Designing an antibody Fv against AcpK

The target is the polyketide biosynthesis acyl-carrier-protein AcpK, from Actinomycetes.

Target sequence: MNEAEIFALIRAQLIEIVPEAADVEITLDHSMRDLGANSIDRMDVVITVQDELGIKVPNAELTRANDLRSLVELFSAHASAHA

Starting Fv, with VH and VL each numbered sequentially: VH: QVQLVQSGAEVKKPGASVKVSCKASGYTFTKYTINWVRQATGQGLEWMGWISPLIGVTGYAQKFQGRVTMTRNTSISTAYMELSSLRSEDTAVYYCARDGPRGLSDQLPYWGQGTTVTVSS VL: QSVLTQPPSVSAAPGQKVTISCSGSSSNIGLGAVSWYQQLPGTAPKLLIYDNNKRPSGIPDRFSGSKSGTSATLGITGLQTGDEADYYCGTDDYSPTDDMVFGGGTKLTVL

Modelled complex:
């Protein structure tokens, strides 16, 4: 799954959990928190994406992802390492 | 530089409402959330809730559900917290605070100066 | 009563070391990153430690943080009289009732 597909997955999960996020153009410069995701919502997105990719990203790395760009890059890097 | 400037002190009677403003500058207002935290005299910090300025979604602490409303006006980069049905126990300093850029964790690197709200009869 | 438990007060002499504990649960400290805040008398809180053990720019390295299991610790070495303050831990709460929780605060006295 490439970075564009990972971004689309994250976007779809965010909108499912926070329907109001569909009211704006979601970009890689947004964060999950800025798009209205609470702590449980953010964990749910991360778990779903990891399950879809068949990977596990250390929590310490996830807490350093500042925006959707860094999150997508982080998931992509781990998915490539597992391939 | 990031600044959060809050409205001035308020004195209210029990049963009234108060609306505190928080004007943000030095960053893109819609990129970060605004949290509201209060502190009664000699007491600890109490998280009240947050708002996403981008889409207006809020999350409130259970204790304040039904009494608190958080809003924003993106054209003037200002967040608001309104607390209704005030009681003497609501006497506190009310802070706005901006979160940091972390994806899974919250921290509050920037705080307003605080707004003292006094509820007395 | 606060969700995160801190000692109400600690004290030590100038130049000494002090630690401040913060006890939580698997649904907050166990899963989330811990932050620490310093509140000097009459001022707003100031972020001191984030992401368990990281310092924002301008915070001297005599302030340190750590996390183990469901507990976190703030360490202060080379204690100065200007360190007299209230100290709060904070973290995400993965319970559905609240997004963020703070400890009850610890008053540090420098004797």
């Amino acid at each position: 799954m490439n970075e564009a597909e990972i971004f689309a997955l994250i976007r779809a999960q965010l909108i499912e959990i926070v329907p109001e996020a569909a009211d704006v153009e979601i970009t890689l410069d947004h964060s999950m928190r800025d798009l209205g995701a609470n702590s449980i919502d953010r964990m749910d997105v991360v778990i779903t994406v990891q399950d879809e990719l068949g990977i596990k990203v250390p929590n310490a790395e996830l807490t350093r992802a500042n925006d959707l760009r860094s999150l997508v890059e982080l998931f992509s890097a781990h998915a490539s390492a597992h391939a | 530089q990031v600044q959060l400037v809050q409205s001035g002190a308020e004195v209210k009677k029990p049963g009234a409402s108060v609306k505190v403003s928080c004007k943000a500058s030095g960053y893109t207002f819609t990129k970060y959330t605004i949290n509201w935290v209060r502190q009664a005299t000699g007491q600890g910090l109490e998280w009240m809730g947050w708002i996403s300025p981008l889409i207006g979604v809020t999350g409130y602490a259970q204790k304040f559900q039904g009494r608190v409303t958080m809003t924003r006006n993106t054209s003037i980069s200002t967040a608001y917290m309104e607390l209704s049905s005030l009681r003497s126990e609501d006497t506190a300093v009310y802070y706005c605070a901006r979160d940091g850029p972390r994806g899974l964790s919250d921290q509050l690197p920037y705080w307003g100066q605080g707004t003292t709200v006094t509820v007395s009869s | 009563q606060s969700v995160l438990t801190q000692p109400p007060s600690v004290s030590a002499a100038p130049g000494q070391k002090v630690t401040i504990s913060c006890s939580g649960s698997s649904s907050n400290i166990g899963l989330g990153a811990v932050s620490w805040y310093q509140q000097l008398p009459g001022t707003a809180p100031k972020l001191l430690i984030y992401d368990n053990n990281k310092r924002p720019s301008g915070i001297p390295d005599r302030f340190s943080g750590s996390k183990s299991g469901t507990s976190a610790t703030l360490g202060i070495t080379g204690l100065q009289t200007g360190d007299e303050a209230d100290y709060y831990c904070g973290t995400d709460d993965y319970s559905p009732t609240d997004d963020m929780v703070f400890g009850g605060g610890t008053k540090l006295t420098v004797l």

The structures and binding effects described here may be plausible, but all are computed and none has been measured.

The first variant is VH L54I. In the starting design, our initial baseline, this CDR-H2 leucine rests against the target's Val24 and His30. Predicted binding is essentially unchanged, so leucine stays. Isoleucine keeps Val24 but loses His30, and VH Ser105 loses its contact with target Thr63, suggesting that neither lost contact matters much.

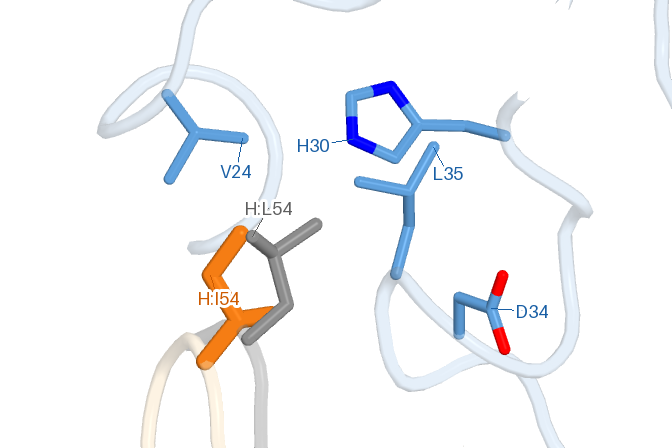
VH L54I, with the old side chain in gray, the new one in orange, and target residues Val24, His30, Asp34 and Leu35 in blue. Dashes in these pictures mark polar contacts in a single prediction; the text goes by what most predictions agree on, which may be fewer bonds.

Next door, VH I55R puts a long, charged side chain where isoleucine lies against target Glu20, Val24 and Leu35. This variant is predicted to bind more weakly and is set aside. Its pose is too uncertain to read contacts from. Although arginine could in principle pair with Glu20, it may be too large or too polar for this partly hydrophobic patch.

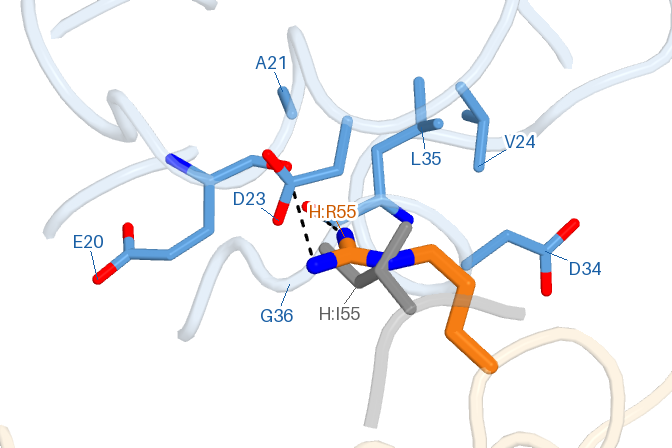
VH I55R beside target residues including Glu20, Asp23, Val24 and Leu35.

VH T33S removes a methyl group from a CDR-H1 threonine that leans on the target's Arg33. Binding is predicted to stay about the same, and threonine is retained. Serine still touches Arg33, so the methyl appears dispensable.

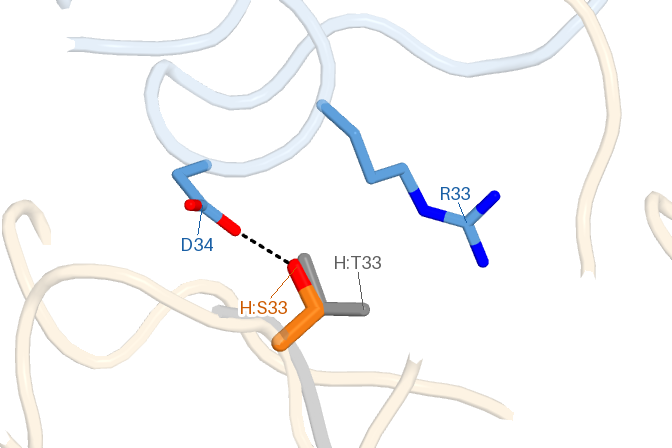
VH T33S with target Arg33 and Asp34.

In CDR-L3, VL D99R reverses a charge. The aspartate forms a salt bridge with target Arg33, touches Asn38 and hydrogen-bonds to Ser39 through its own backbone. The prediction is weaker binding, and the mutation is dropped. No reliable pose emerges, but placing a positive charge next to Arg33 would plausibly turn attraction into repulsion.

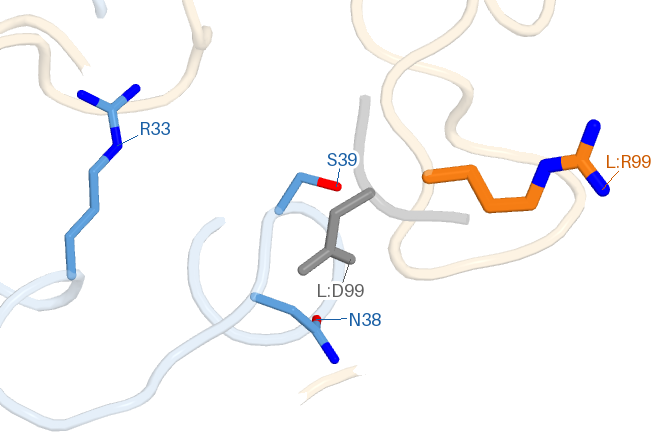
VL D99R near target Arg33, Asn38 and Ser39.

VH S52Y introduces an aromatic ring in CDR-H2, where serine hydrogen-bonds to the backbone of target Asp34. The Fv is predicted to bind more weakly, so serine remains. The variant cannot be placed on the target with confidence. One likely explanation is that a position so close to the target's backbone has no room for tyrosine.

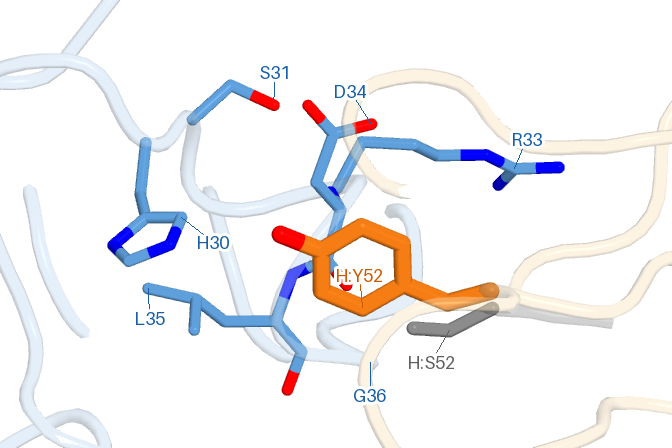
VH S52Y laid onto the baseline's pose, near target residues including His30, Arg33, Asp34 and Leu35.

VH I55V shortens by one carbon the isoleucine that meets target Glu20, Val24 and Leu35. This variant is predicted to bind more tightly and becomes the baseline. Valine touches the same residues, so the contacts alone do not explain the gain. Taken with the arginine result, it suggests that a compact hydrophobic side chain fits this spot most comfortably.

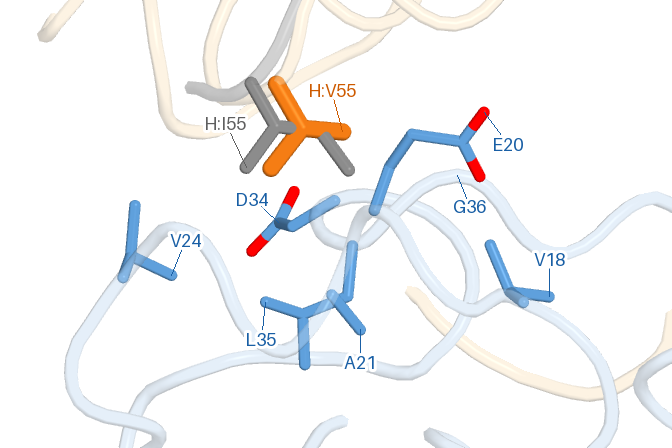
VH I55V among target residues including Glu20, Val24 and Leu35.

VL L31N swaps a CDR-L1 leucine, which now only grazes target Asn59, for a polar residue of similar size. There is no appreciable change in predicted binding, and the baseline stands. Asparagine is just as loosely engaged, which may explain the tolerance. Elsewhere, hydrogen bonds appear from VH Arg102 to the backbone of target Asp29 and from the VH Gly103 backbone to target Arg33, without evident benefit.

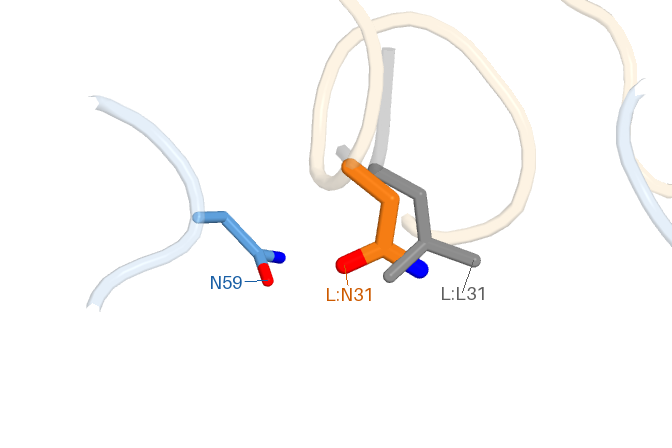
VL L31N next to target Asn59.

VL P96L replaces a CDR-L3 proline that brushes the target's Ile40. Predicted affinity holds level, and proline is kept. Leucine makes no more of Ile40 than proline does. The VL Asp93 backbone gains a hydrogen bond to target Ser39, while VH Asp106 loses its salt bridge to target Arg42; these shifts may cancel or simply be minor.

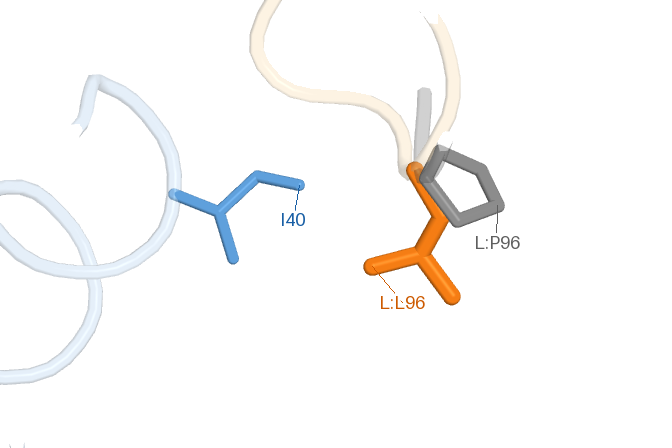
VL P96L next to target Ile40.

In CDR-H1, VH K31N changes a lysine that hydrogen-bonds to the backbone of target Asp29. Weaker binding is predicted, so lysine stays. Asparagine loses that bond and only skims target Asp34, although VH Arg102 picks up a bond to the Asp29 backbone. Lysine's reach and positive charge probably both suit this acidic stretch.

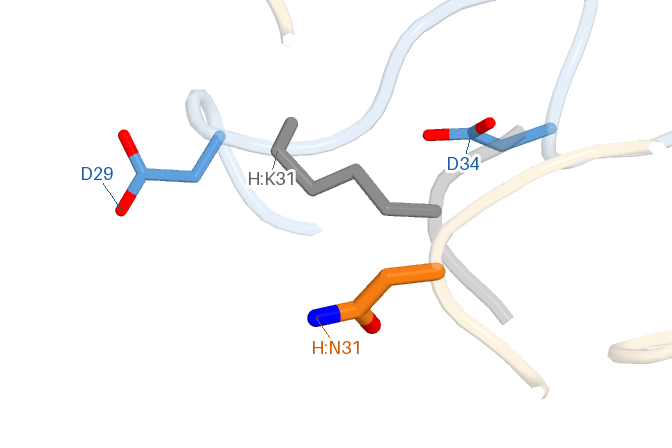
VH K31N with target Asp29 and Asp34.

VH V57T exchanges a methyl for a hydroxyl on a CDR-H2 valine that sits against target Glu20 and Gly36. The variant is predicted to bind far more weakly and is discarded. Threonine keeps Gly36 but loses Glu20, while VL Asp99 gains a contact with target Ser39. Since valine and threonine have nearly the same shape, polarity is the likely cause: a hydroxyl is costly to take out of water unless it finds a partner.

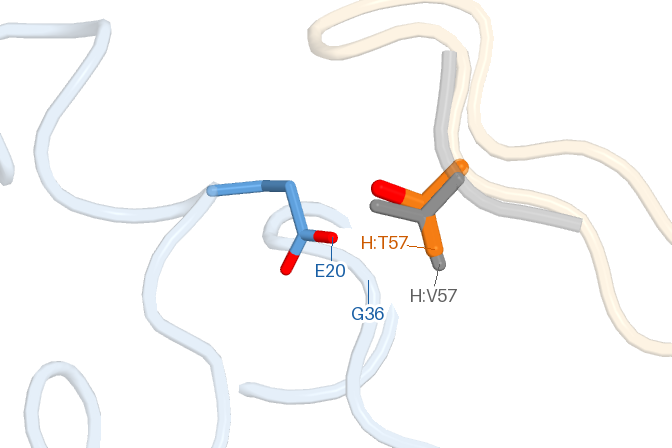
VH V57T with target Glu20 and Gly36.

VH L54Y enlarges the CDR-H2 leucine, which in the current baseline contacts target Val24 and Asp34. The two designs are predicted to bind about equally, and leucine remains. Tyrosine spreads across target Val24, Glu25, His30 and Leu35 and hydrogen-bonds to the Glu25 backbone. VH Arg102 also gains contacts with target Thr63, Arg64 and Asn66. A busier interface evidently need not be a better one, and it may be enough that leucine, isoleucine and tyrosine all cover Val24.

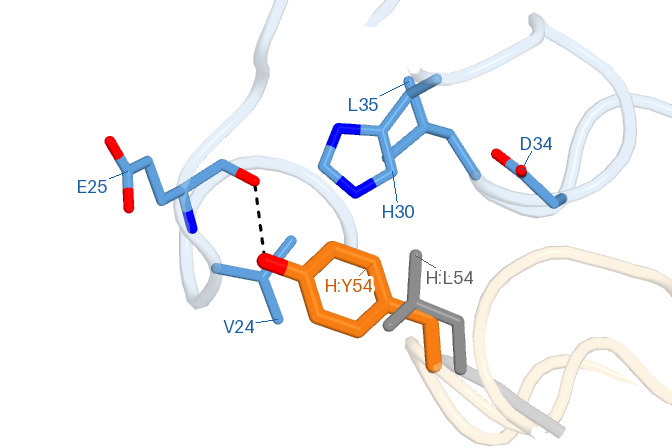
VH L54Y beside target Val24, Glu25, His30, Asp34 and Leu35.

VH S105D adds a negative charge to CDR-H3 at a serine in only glancing contact with target Arg33 and Thr63. The mutation is neutral for predicted binding and is not carried forward. Aspartate lies at the fringe of target Arg33 and Arg42 without forming a salt bridge, so merely being near opposite charges seems insufficient.

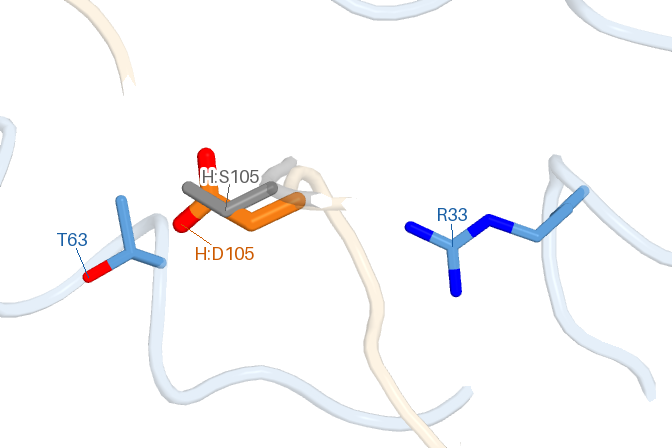
VH S105D with target Arg33 and Thr63.

One position along, VH D106T removes a charge. This aspartate lies against target Arg33 and forms salt bridges with both Arg33 and Arg42. The resulting Fv is predicted to bind more tightly, and the mutation joins VH I55V in the baseline. Threonine stays against Arg33 and hydrogen-bonds to it, while VH Ser105 gains a bond to the backbone of target Thr63. VH Asp99 and VL Asp92 can already pair with these arginines, so another carboxylate may cost more in desolvation and charge crowding than it returns.

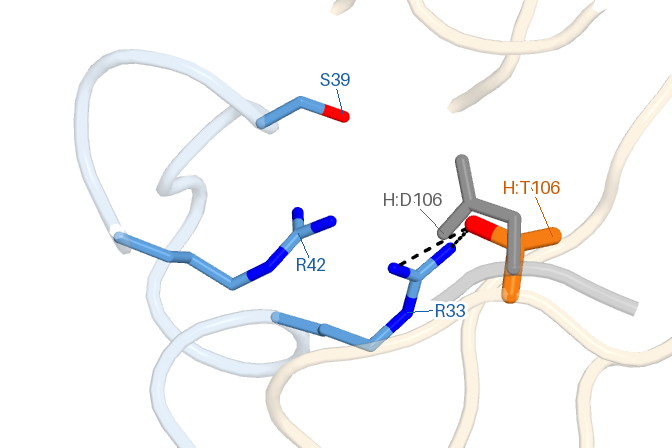
VH D106T near target Arg33, Ser39 and Arg42.

VL K54E reverses the charge of a CDR-L2 lysine that sits close to the target's Arg64. Much tighter binding is predicted, making this the new baseline. Glutamate forms a salt bridge with Arg64, and trading repulsion for attraction is the likeliest source of the gain. Other contacts shift too: VL Asp51 hydrogen-bonds to Arg64 through its backbone, VH Thr33 and VH Asp99 engage target Arg33 further, and VH Leu104 loses its packing against target Arg42 and Thr63.

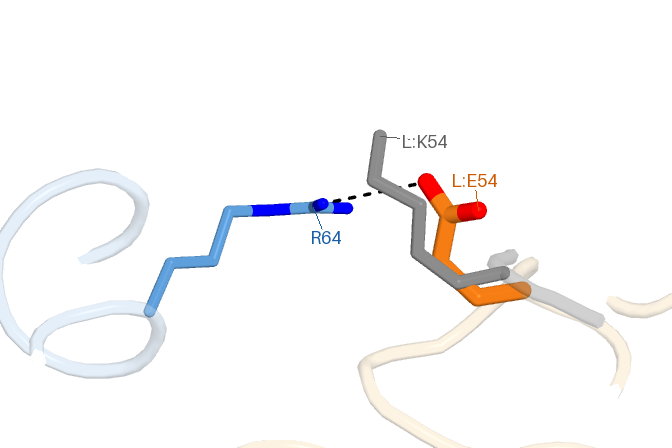
VL K54E next to target Arg64.

VL Y94A removes the ring from a CDR-L3 tyrosine that covers target Ser39 and Met43. This variant is predicted to bind more weakly, and tyrosine is retained. Alanine touches only Met43. The VL Asp99 backbone gains a hydrogen bond to Ser39, but VH Ser105 loses its bond to target Thr63 and VL Asp51 lets go of target Arg64. The ring probably supplies useful surface and may also steady the wider interface.

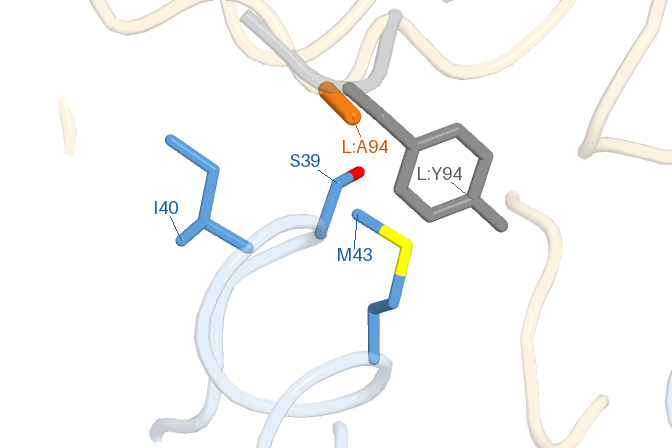
VL Y94A with target Ser39, Ile40 and Met43.

The best design overall is VH I55V + VH D106T + VL K54E. It is predicted to bind far more tightly than the starting Fv, and its interface is modelled with confidence.

Final sequence: VH: QVQLVQSGAEVKKPGASVKVSCKASGYTFTKYTINWVRQATGQGLEWMGWISPLVGVTGYAQKFQGRVTMTRNTSISTAYMELSSLRSEDTAVYYCARDGPRGLSTQLPYWGQGTTVTVSS VL: QSVLTQPPSVSAAPGQKVTISCSGSSSNIGLGAVSWYQQLPGTAPKLLIYDNNERPSGIPDRFSGSKSGTSATLGITGLQTGDEADYYCGTDDYSPTDDMVFGGGTKLTVL

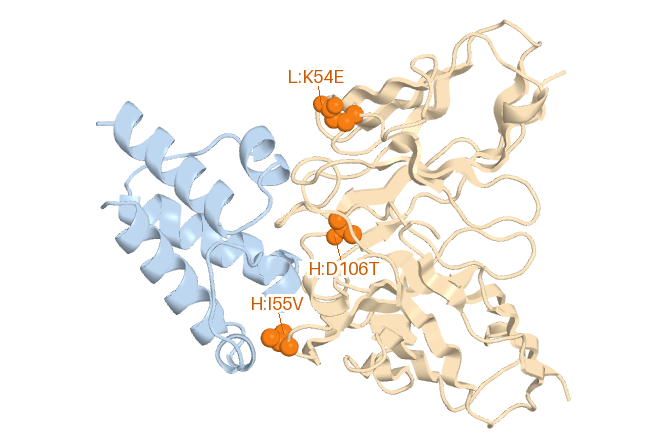
The whole final complex, with AcpK in pale blue, the Fv in pale orange and the side chains that differ from the start as orange spheres.

Against AcpK, the predictions favor well-placed acidic partners for the target's arginines: VH Asp99 for Arg33, VL Asp92 for Arg42 and VL Glu54 for Arg64. Of these, only the last is tested directly by mutation. More acid is not automatically better, since threonine outperforms aspartate at VH 106 and aspartate adds nothing at VH 105. Opposite the target's Asp29 and Asp34, the long, positive VH Lys31 is preferred to asparagine.

Around target Glu20, Val24, Leu35 and Gly36, the favored side chains are compact and hydrophobic, with valine at both VH 55 and VH 57. Nearby, the small VH Ser52 bonds to the target's backbone, while on the light chain the ring of VL Tyr94 is worth keeping against target Ser39 and Met43. VH 33, VH 54, VL 31 and VL 96 tolerate the substitutions tried. The predictions argue against positive charge at VL 54 or VL 99, arginine at VH 55, a bulky ring at VH 52 and, especially, a polar hydroxyl at VH 57.